Side-chain changes in a nanobody against an IS402-like domain protein

The target is the insertion element IS402-like domain-containing protein from Burkholderiaceae.

Target sequence: MRAFARAPLFREVTDTEWQLIAPLLPELQGRVENRGRPGADARAVFNGMLWVLYSRSSWHAMPDRYPSFQTCHRRYRKWYDSGALKRVTVALSDSIGHELYELIRSRTAWYSSL

Starting nanobody, numbered sequentially rather than by an antibody scheme: DVQLVESGGGLVQPGGSLRLSCAYSGSIGRLLLIDWYRQAPGKERELVAGIIPSDSGYADSTNYADSVKGRFTISRDSAKNTVYLQMNSLKPEDTAVYYCNALYKRGNKSYLYWGQGTQVTVSS

The two are predicted to dock like this:
């Protein structure tokens, strides 16, 4: 019928989206301004995670432009277990939040066990 | 500014019940979620239960840690600005300080608020 149905398309977070979620990540809570650029590393990890979720690929298929897949997978697990990913999806509810929630749920069985 | 005040903690025997309350007051923006966490001595703080209001763009939903499913129930009275955690069939393993946590959004920023906590002790 139509040429394209609306499907979730991968893109990296915008600066506005990052401002909303960075304070919710455990590594970035508190005063970190004088500690180099841990926010830049975390943002790259988050974007690598988004690539994996949106592409529905295995972690080790992640492009080399992102931090190592071991790092991104480990951070995803910590963020999932700590409740940070839940907070991220809610904070982004005006943009990709609902989409991201569904991608996480389908991959990690998040909320499906409730 | 936002304040969260927990109440309802105490000492209870195994198998007993308690109801925790989290009263949230003040205004910084739109309330996005309220969660209950707990921290036992020597352990990391863990998510226990949470509630996402239906106006957040998700179906109204509650979630529970596996260790409390079927025993704990989270609910919200929006008219009283209060979230409740009904805790039934309490076990010694439920002994912890219970914290209320709220996420607010204002403009392009997110704000997390924590209560001071309320002690729950389950012992014979």
């Amino acid at each position: 019928m139509r040429a394209f149905a609306r499907a979730p398309l991968f893109r990296e977070v915008t600066d506005t989206e990052w401002q909303l979620i960075a304070p919710l990540l455990p590594e970035l809570q508190g005063r970190v301004e004088n500690r180099g650029r841990p926010g830049a590393d975390a943002r790259a990890v988050f974007n690598g995670m988004l690539w994996v979720l949106y592409s529905r690929s295995s972690w080790h298929a992640m492009p080399d432009r992102y931090p190592s897949f071991q790092t991104c997978h480990r951070r995803y697990r910590k963020w999932y277990d700590s409740g940070a990913l839940k907070r991220v999806t809610v904070a982004l509810s005006d943009s990709i939040g609902h989409e991201l929630y569904e991608l996480i749920r389908s991959r990690t069985a998040w909320y499906s066990s409730l | 500014d936002v304040q969260l005040v927990e109440s309802g903690g105490g000492l209870v025997q195994p198998g007993g019940s308690l109801r925790l309350s989290c009263a949230y007051s003040g205004s910084i923006g739109r309330l996005l979620l309220i969660d209950w966490y707990r921290q036992a001595p020597g352990k990391e703080r863990e998510l226990v239960a949470g509630i996402i209001p239906s106006d957040s763009g998700y179906a109204d939903s509650t979630n529970y840690a596996d260790s409390v499913k079927g025993r704990f129930t989270i609910s919200r009275d929006s008219a009283k600005n209060t979230v409740y955690l009904q805790m039934n069939s309490l076990k010694p393993e439920d002994t912890a300080v219970y914290y209320c946590n709220a996420l607010y959004k204002r403009g392009n920023k997110s704000y997390l608020y924590w209560g001071q906590g309320t002690q729950v002790t389950v012992s014979s």

All structures and binding effects here are computational predictions, with no experimental measurements behind them.

The first mutant has arginine in place of the nanobody's Asp55, a CDR2 residue with no steady target contact. It is predicted to bind more tightly than the start and becomes the reference. Arg55 has no steady partner either. Elsewhere, nanobody Tyr64 gains contact with target Leu114, while nanobody Tyr37 stops packing against target Arg87. These shifts don't clearly explain the gain.

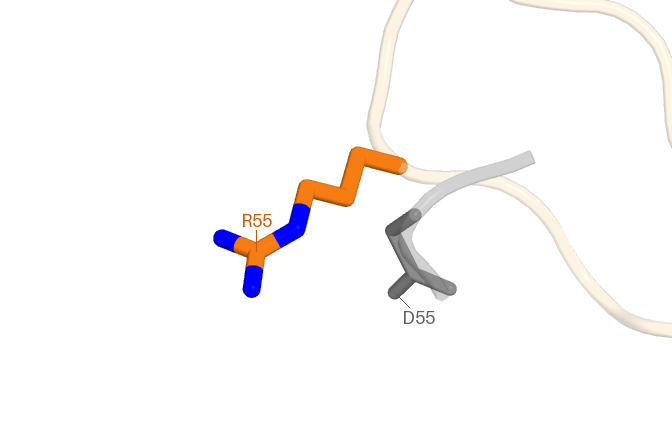
Arginine in place of Asp55, with the old side chain gray and the new one orange; target residues, blue in the close-ups, are too distant to be drawn here. Throughout, dashed lines are the polar contacts of just the one model drawn; the discussion ignores those that don't recur across predictions.

Next comes glycine in place of Asn101 in CDR3, which in the reference only grazes target Arg87. The mutant is predicted to bind more weakly, so the reference stays. Gly101 makes no steady contact, and nanobody Tyr64 and Lys105 lose hydrogen bonds to the target's backbone. A polar side chain near Arg87 may be worth more than its light contact suggests.

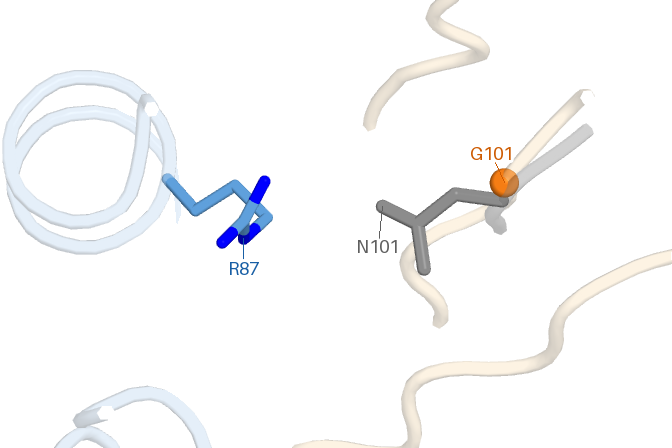
Glycine in place of Asn101, with target Arg87.

Serine in place of Asn101 is then paired with isoleucine in place of Leu33, a CDR1 residue lying against target Arg87 and Val90. Predicted binding is much weaker. Ser101 has no steady partner, and Ile33 touches target Lys86 and Arg87 but not Val90. Both the shorter side chain at 101 and the lost hydrophobic contact could contribute.

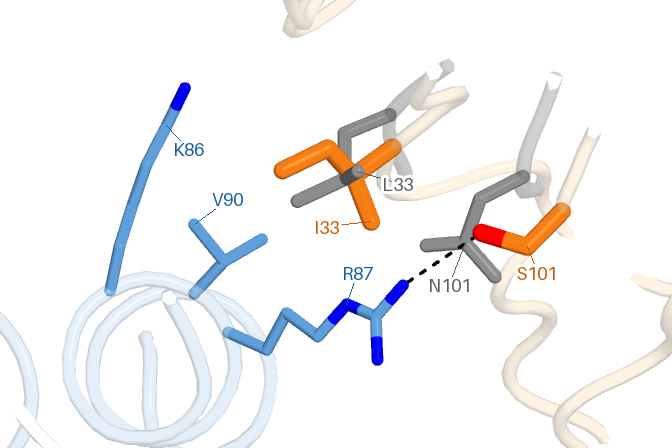
Isoleucine in place of Leu33 and serine in place of Asn101, with target Lys86, Arg87 and Val90.

Another mutant has tryptophan in place of Asn101 and serine in place of Lys109, a CDR3 residue that brushes target Leu20. It is predicted to bind much more weakly. No reliable pose emerges, so there are no new contacts to read. Tryptophan may be too bulky beside Arg87, but the serine could matter too.

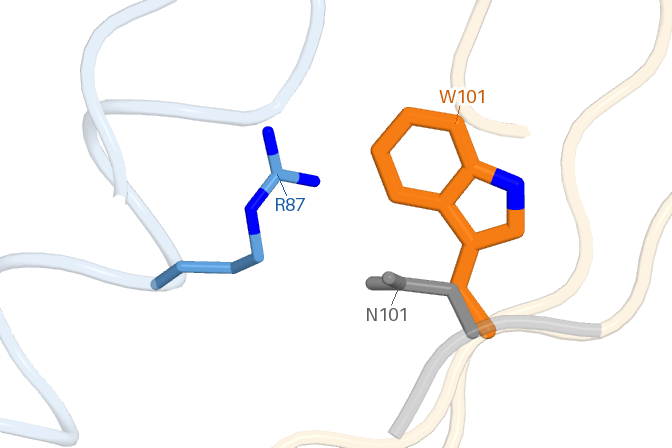
Tryptophan in place of Asn101, with target Arg87.

Valine in place of Lys109, at that light contact with Leu20, is tried alone. The prediction is for weaker binding. Val109 brushes Leu20 just as lysine does, so the contacts offer no explanation. The lost positive charge is one possibility, and valine's branching might also disturb the loop.

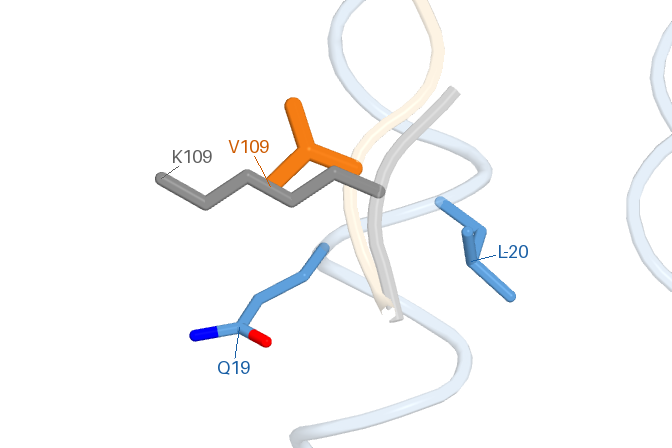
Valine in place of Lys109, with target Gln19 and Leu20.

Leucine in place of Lys109 comes with tyrosine in place of Arg30, a CDR1 residue that forms a salt bridge with target Asp94 in the reference. This pair is predicted to bind more weakly. Tyr30 has no steady contact, Leu109 only skims Leu20, and nanobody Leu47 and Tyr64 lose contacts with the target's C-terminal tail. The missing salt bridge is a plausible cost, though not a separable one.

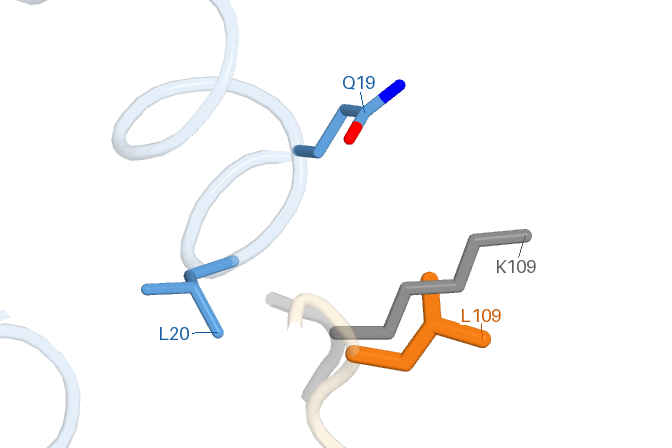
Leucine in place of Lys109, with target Gln19 and Leu20.

Tyrosine in place of Lys109 is combined with glycine in place of Leu112, which rests against target Leu24 and Arg87 from CDR3. Much weaker binding is predicted, and the complex can't be placed with confidence. Glycine leaves nothing to cover Leu24 and makes the backbone more flexible, which could account for some of the loss.

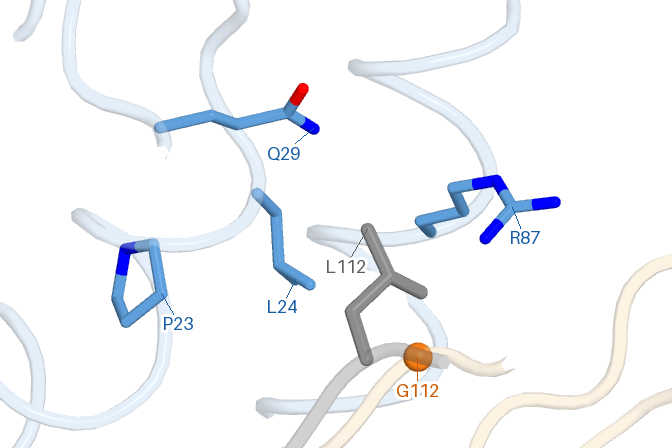
Glycine in place of Leu112, with target Pro23, Leu24, Gln29 and Arg87.

The following mutant has glutamate in place of Asn101, near target Arg87, and valine in place of Lys109, near Leu20. It is predicted to bind about as tightly as the reference, which is kept. Glu101 lies against Arg87 and forms a salt bridge with it, while Val109 still just brushes Leu20. Since the valine alone weakens predicted binding, glutamate appears to make up the deficit, probably through that charge pairing.

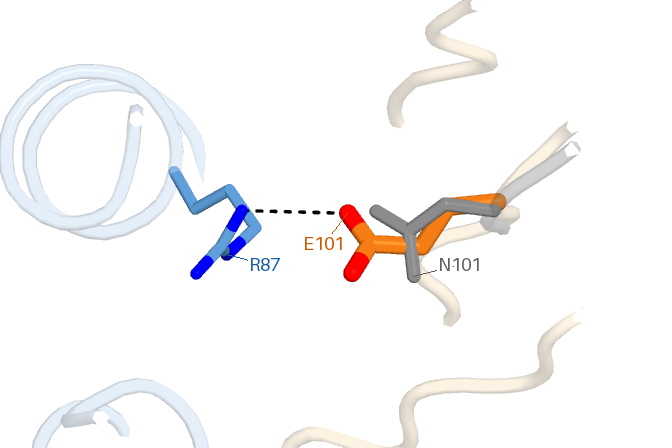
Glutamate in place of Asn101, with target Arg87.

Now arginine goes in place of both Lys105 and Lys109. In CDR3, Lys105 touches target Leu20, hydrogen-bonds to the backbone of Ala91 and forms a salt bridge with Asp94. The mutant is predicted to bind more tightly and becomes the reference. Arg105 keeps Leu20 and Asp94 without the backbone bond, Arg109 grazes target Gln19 and Leu20, and nanobody Leu33 gains contact with target Lys86. Arginine preserves the charge with a longer reach, which may help at either position.

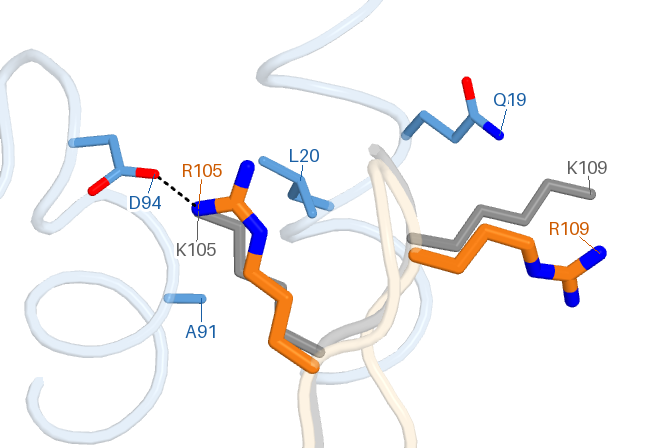
Arginine in place of Lys105 and Lys109, with target Gln19, Leu20, Ala91 and Asp94.

Proline in place of Leu33, which now sits against target Lys86, Arg87 and Val90, is paired with tyrosine in place of Asn108, a CDR3 residue touching target Thr16. The pair is predicted to bind much more weakly, with no dependable pose. Proline would give up leucine's reach and constrain the CDR1 backbone, although the tyrosine's share is unknown.

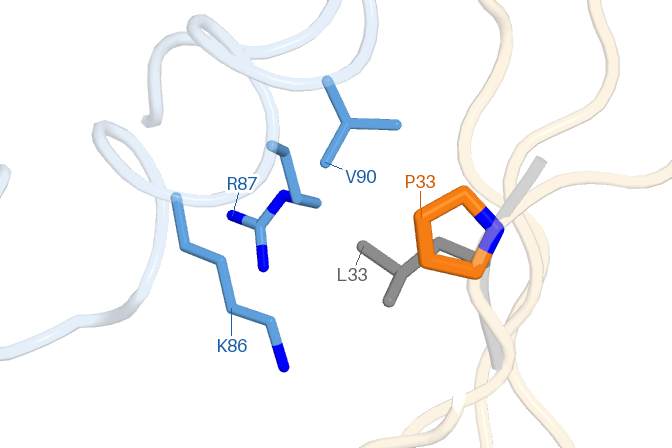
Proline in place of Leu33, overlaid on the reference pose, with target Lys86, Arg87 and Val90.

The next changes are arginine in place of Leu103, which contacts target Leu24, Arg87 and Val90 from CDR3, and leucine in place of the lightly engaged Arg109. Predicted binding falls sharply, and the binding mode is uncertain. Arg103 would bring a positive charge into a largely hydrophobic spot beside Arg87, a likely mismatch, while the charge at 109 is lost too.

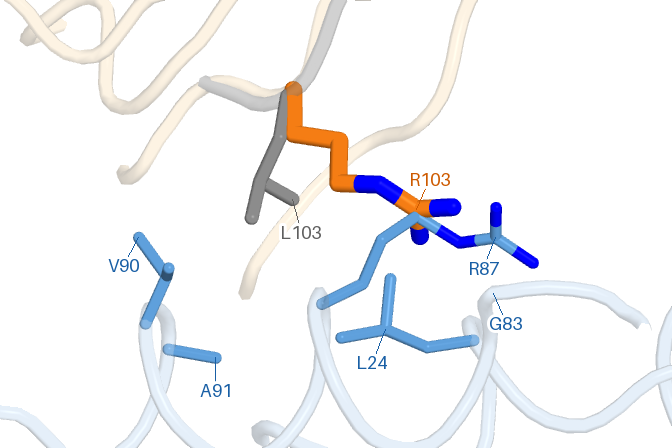
Arginine in place of Leu103, overlaid on the reference pose, with target Leu24, Gly83, Arg87, Val90 and Ala91.

Valine in place of Asp35 is tried with asparagine in place of Ser110. Asp35, in CDR1, forms a salt bridge with target Lys86. Ser110, in CDR3, touches target Leu20 and Leu24 and hydrogen-bonds to the Leu20 backbone. This mutant is predicted to bind far more weakly and yields no trustworthy pose. Valine cannot pair with lysine's charge, and asparagine may not fit where serine does.

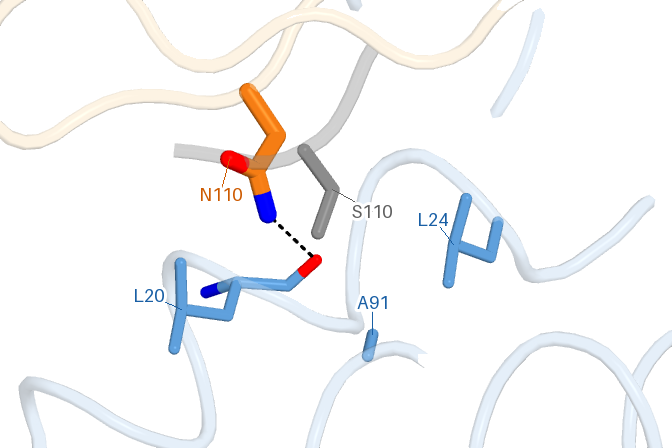
Asparagine in place of Ser110, with target Leu20, Leu24 and Ala91.

Phenylalanine in place of Arg109, near target Gln19 and Leu20, accompanies asparagine in place of Leu112, which covers Leu24 and Arg87. The result is much weaker predicted binding. Phe109 settles against Gln19, but Asn112 only skims target Pro23, Leu24, Gln29 and Arg87, and nanobody Leu103 loses Arg87. A polar side chain at 112 probably covers this surface poorly, though the change at 109 may also cost something.

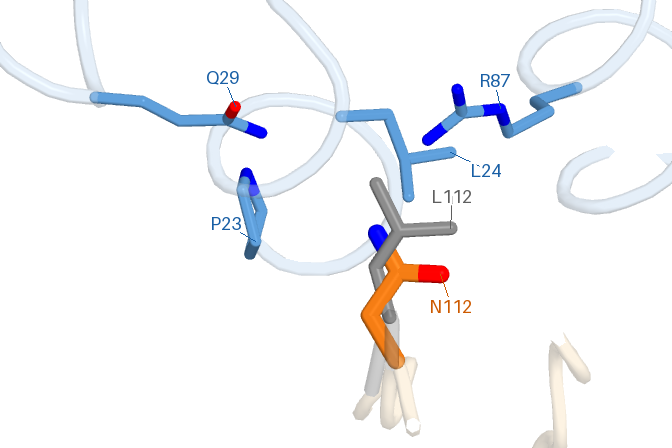
Asparagine in place of Leu112, with target Pro23, Leu24, Gln29 and Arg87.

Then come phenylalanine in place of the nanobody's Tyr104 and leucine in place of its Tyr111, both CDR3 residues without steady target contacts. The mutant is predicted to bind more tightly and takes over as the reference. Neither new residue engages the target, but nanobody Asn101 gains a hydrogen bond to target Arg87, while nanobody Asn108 leaves Thr16. The effect may be indirect, through the shape of the loop.

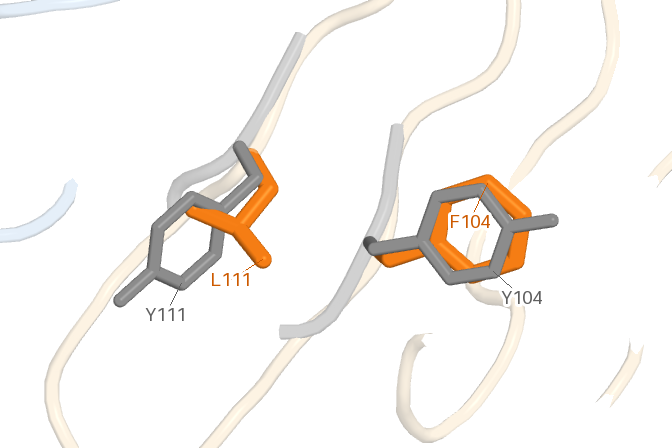
Phenylalanine in place of Tyr104 and leucine in place of Tyr111, with no target residue near enough to draw.

Threonine in place of Ile52, a CDR2 residue against target Val90, is combined with glutamine in place of Ser110, still hydrogen-bonded to the target's Leu20 backbone. Binding is predicted to be much weaker, and no pose is convincing. Threonine offers Val90 less hydrophobic surface, and glutamine may be too long for serine's close approach.

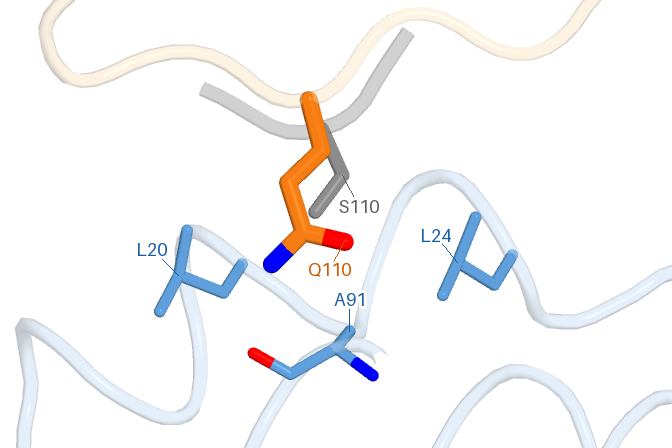
Glutamine in place of Ser110, overlaid on the reference pose, with target Leu20, Leu24 and Ala91.

Leucine in place of Ser110, beside target Leu20, comes with isoleucine in place of Leu103, which touches Leu24, Arg87 and Val90. This mutant is also predicted to bind much more weakly, without a reliable pose. Leucine lacks serine's hydroxyl, and isoleucine branches closer to the backbone than Leu103 does, so either could spoil the fit.

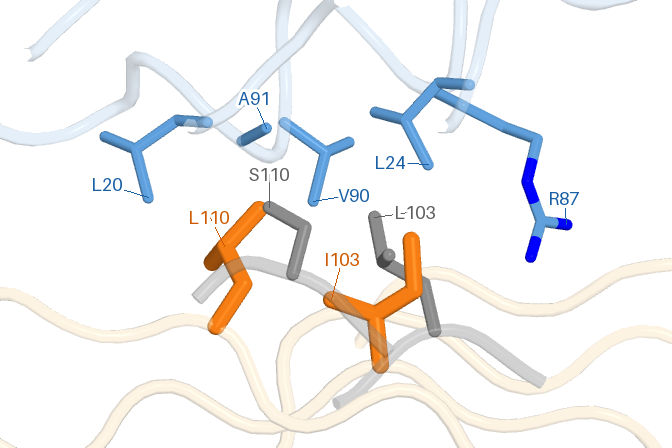
Leucine in place of Ser110 and isoleucine in place of Leu103, with target Leu20, Leu24, Arg87, Val90 and Ala91.

Glutamate in place of Asp35, the partner of target Lys86, is paired with leucine in place of Arg109, near Gln19 and Leu20. The pair is predicted to bind much more weakly. Yet Glu35 forms salt bridges with both Lys86 and Arg87, and Leu109 keeps the same light contacts. Nanobody Tyr37 does lose its hydrogen bond to the backbone of target Ser82. The longer acid may displace its neighbors, or the loss of Arg109 may be responsible.

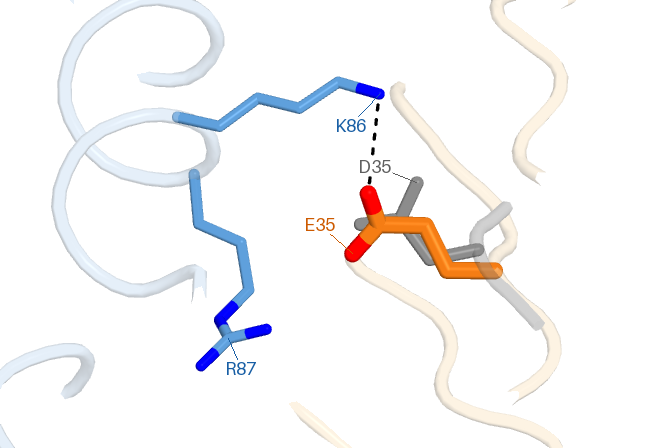
Glutamate in place of Asp35, with target Lys86 and Arg87.

Leucine in place of Gly50, a CDR2 residue just within reach of target Lys86, is tested alone. Predicted binding is far weaker. Leu50 grazes Lys86 and target Leu114, and nanobody Leu47 and Asn63 pick up Leu114, but nanobody Leu33 and Asn63 lose their contacts with Lys86. The added bulk probably crowds the site that holds this lysine.

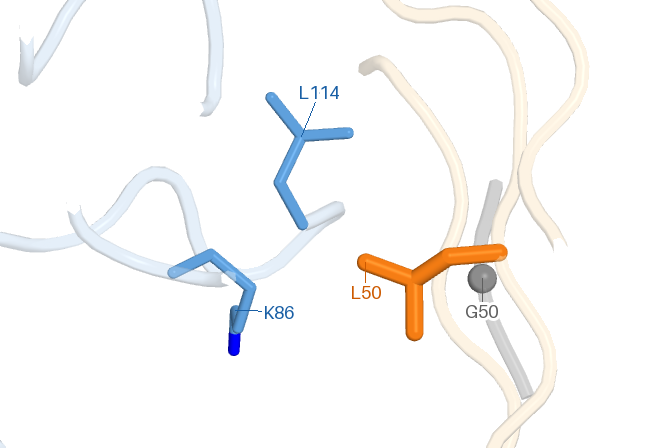
Leucine in place of Gly50, with target Lys86 and Leu114.

Isoleucine in place of Leu32, which lies against target Val90 from CDR1, is tried with asparagine in place of Arg55, which in the current reference brushes target Asp94. The mutant is predicted to bind much more weakly. Ile32 only skims Val90, Asn55 has no steady contact, and nanobody Leu33 and Leu103 also lose contacts. Looser packing around Val90 and the lost charge near Asp94 could both contribute.

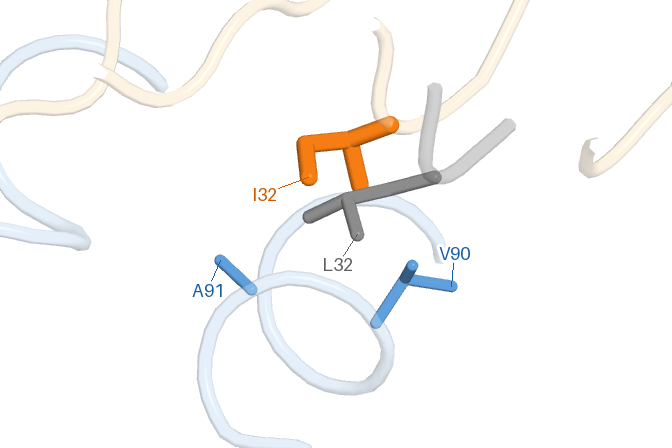
Isoleucine in place of Leu32, with target Val90 and Ala91.

The best design overall is the last reference, with arginine in place of Asp55, Lys105 and Lys109, phenylalanine in place of Tyr104 and leucine in place of Tyr111. It is predicted to bind much more tightly than the start, with a confidently modelled interface.

Final sequence: DVQLVESGGGLVQPGGSLRLSCAYSGSIGRLLLIDWYRQAPGKERELVAGIIPSRSGYADSTNYADSVKGRFTISRDSAKNTVYLQMNSLKPEDTAVYYCNALFRRGNRSLLYWGQGTQVTVSS

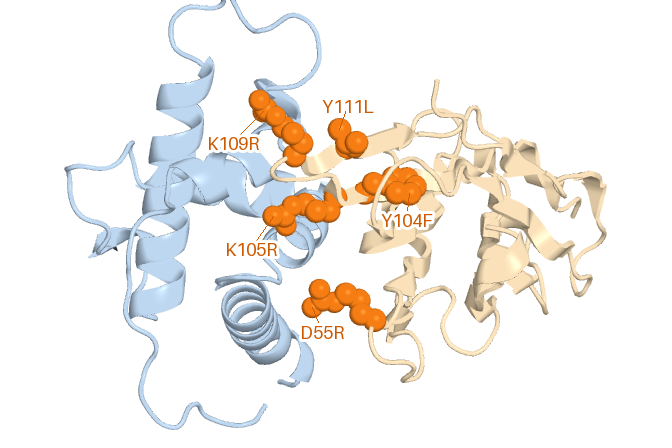
The final complex, with the target pale blue, the nanobody pale orange and the side chains that differ from the start as orange spheres.

The predictions favor hydrophobic cover for the target's Leu24, Val90 and the stalk of Arg87, supplied by nanobody Leu32, Leu33, Ile52, Leu103 and Leu112. Target Lys86 is met by Asp35 and Asn63, with glycine at 50 leaving it room. Target Arg87 takes hydrogen bonds from Tyr37 and Asn101, and glutamate at 101 also looks promising. Position 105 suits a long, positive side chain that spans target Leu20 and Asp94, and 110 suits a small serine bonded to the Leu20 backbone. Arginine at 55 and a positive residue at 109 are favored despite little direct contact.

The predictions argue against bulk at 50, glycine at 101 and valine at 109. Less firmly, because these changes came in pairs, they argue against larger residues at 110, replacing Asp35, and swapping the interface leucines, even for isoleucine. An extra salt bridge or hydrophobic contact is not enough by itself to make predicted binding tighter.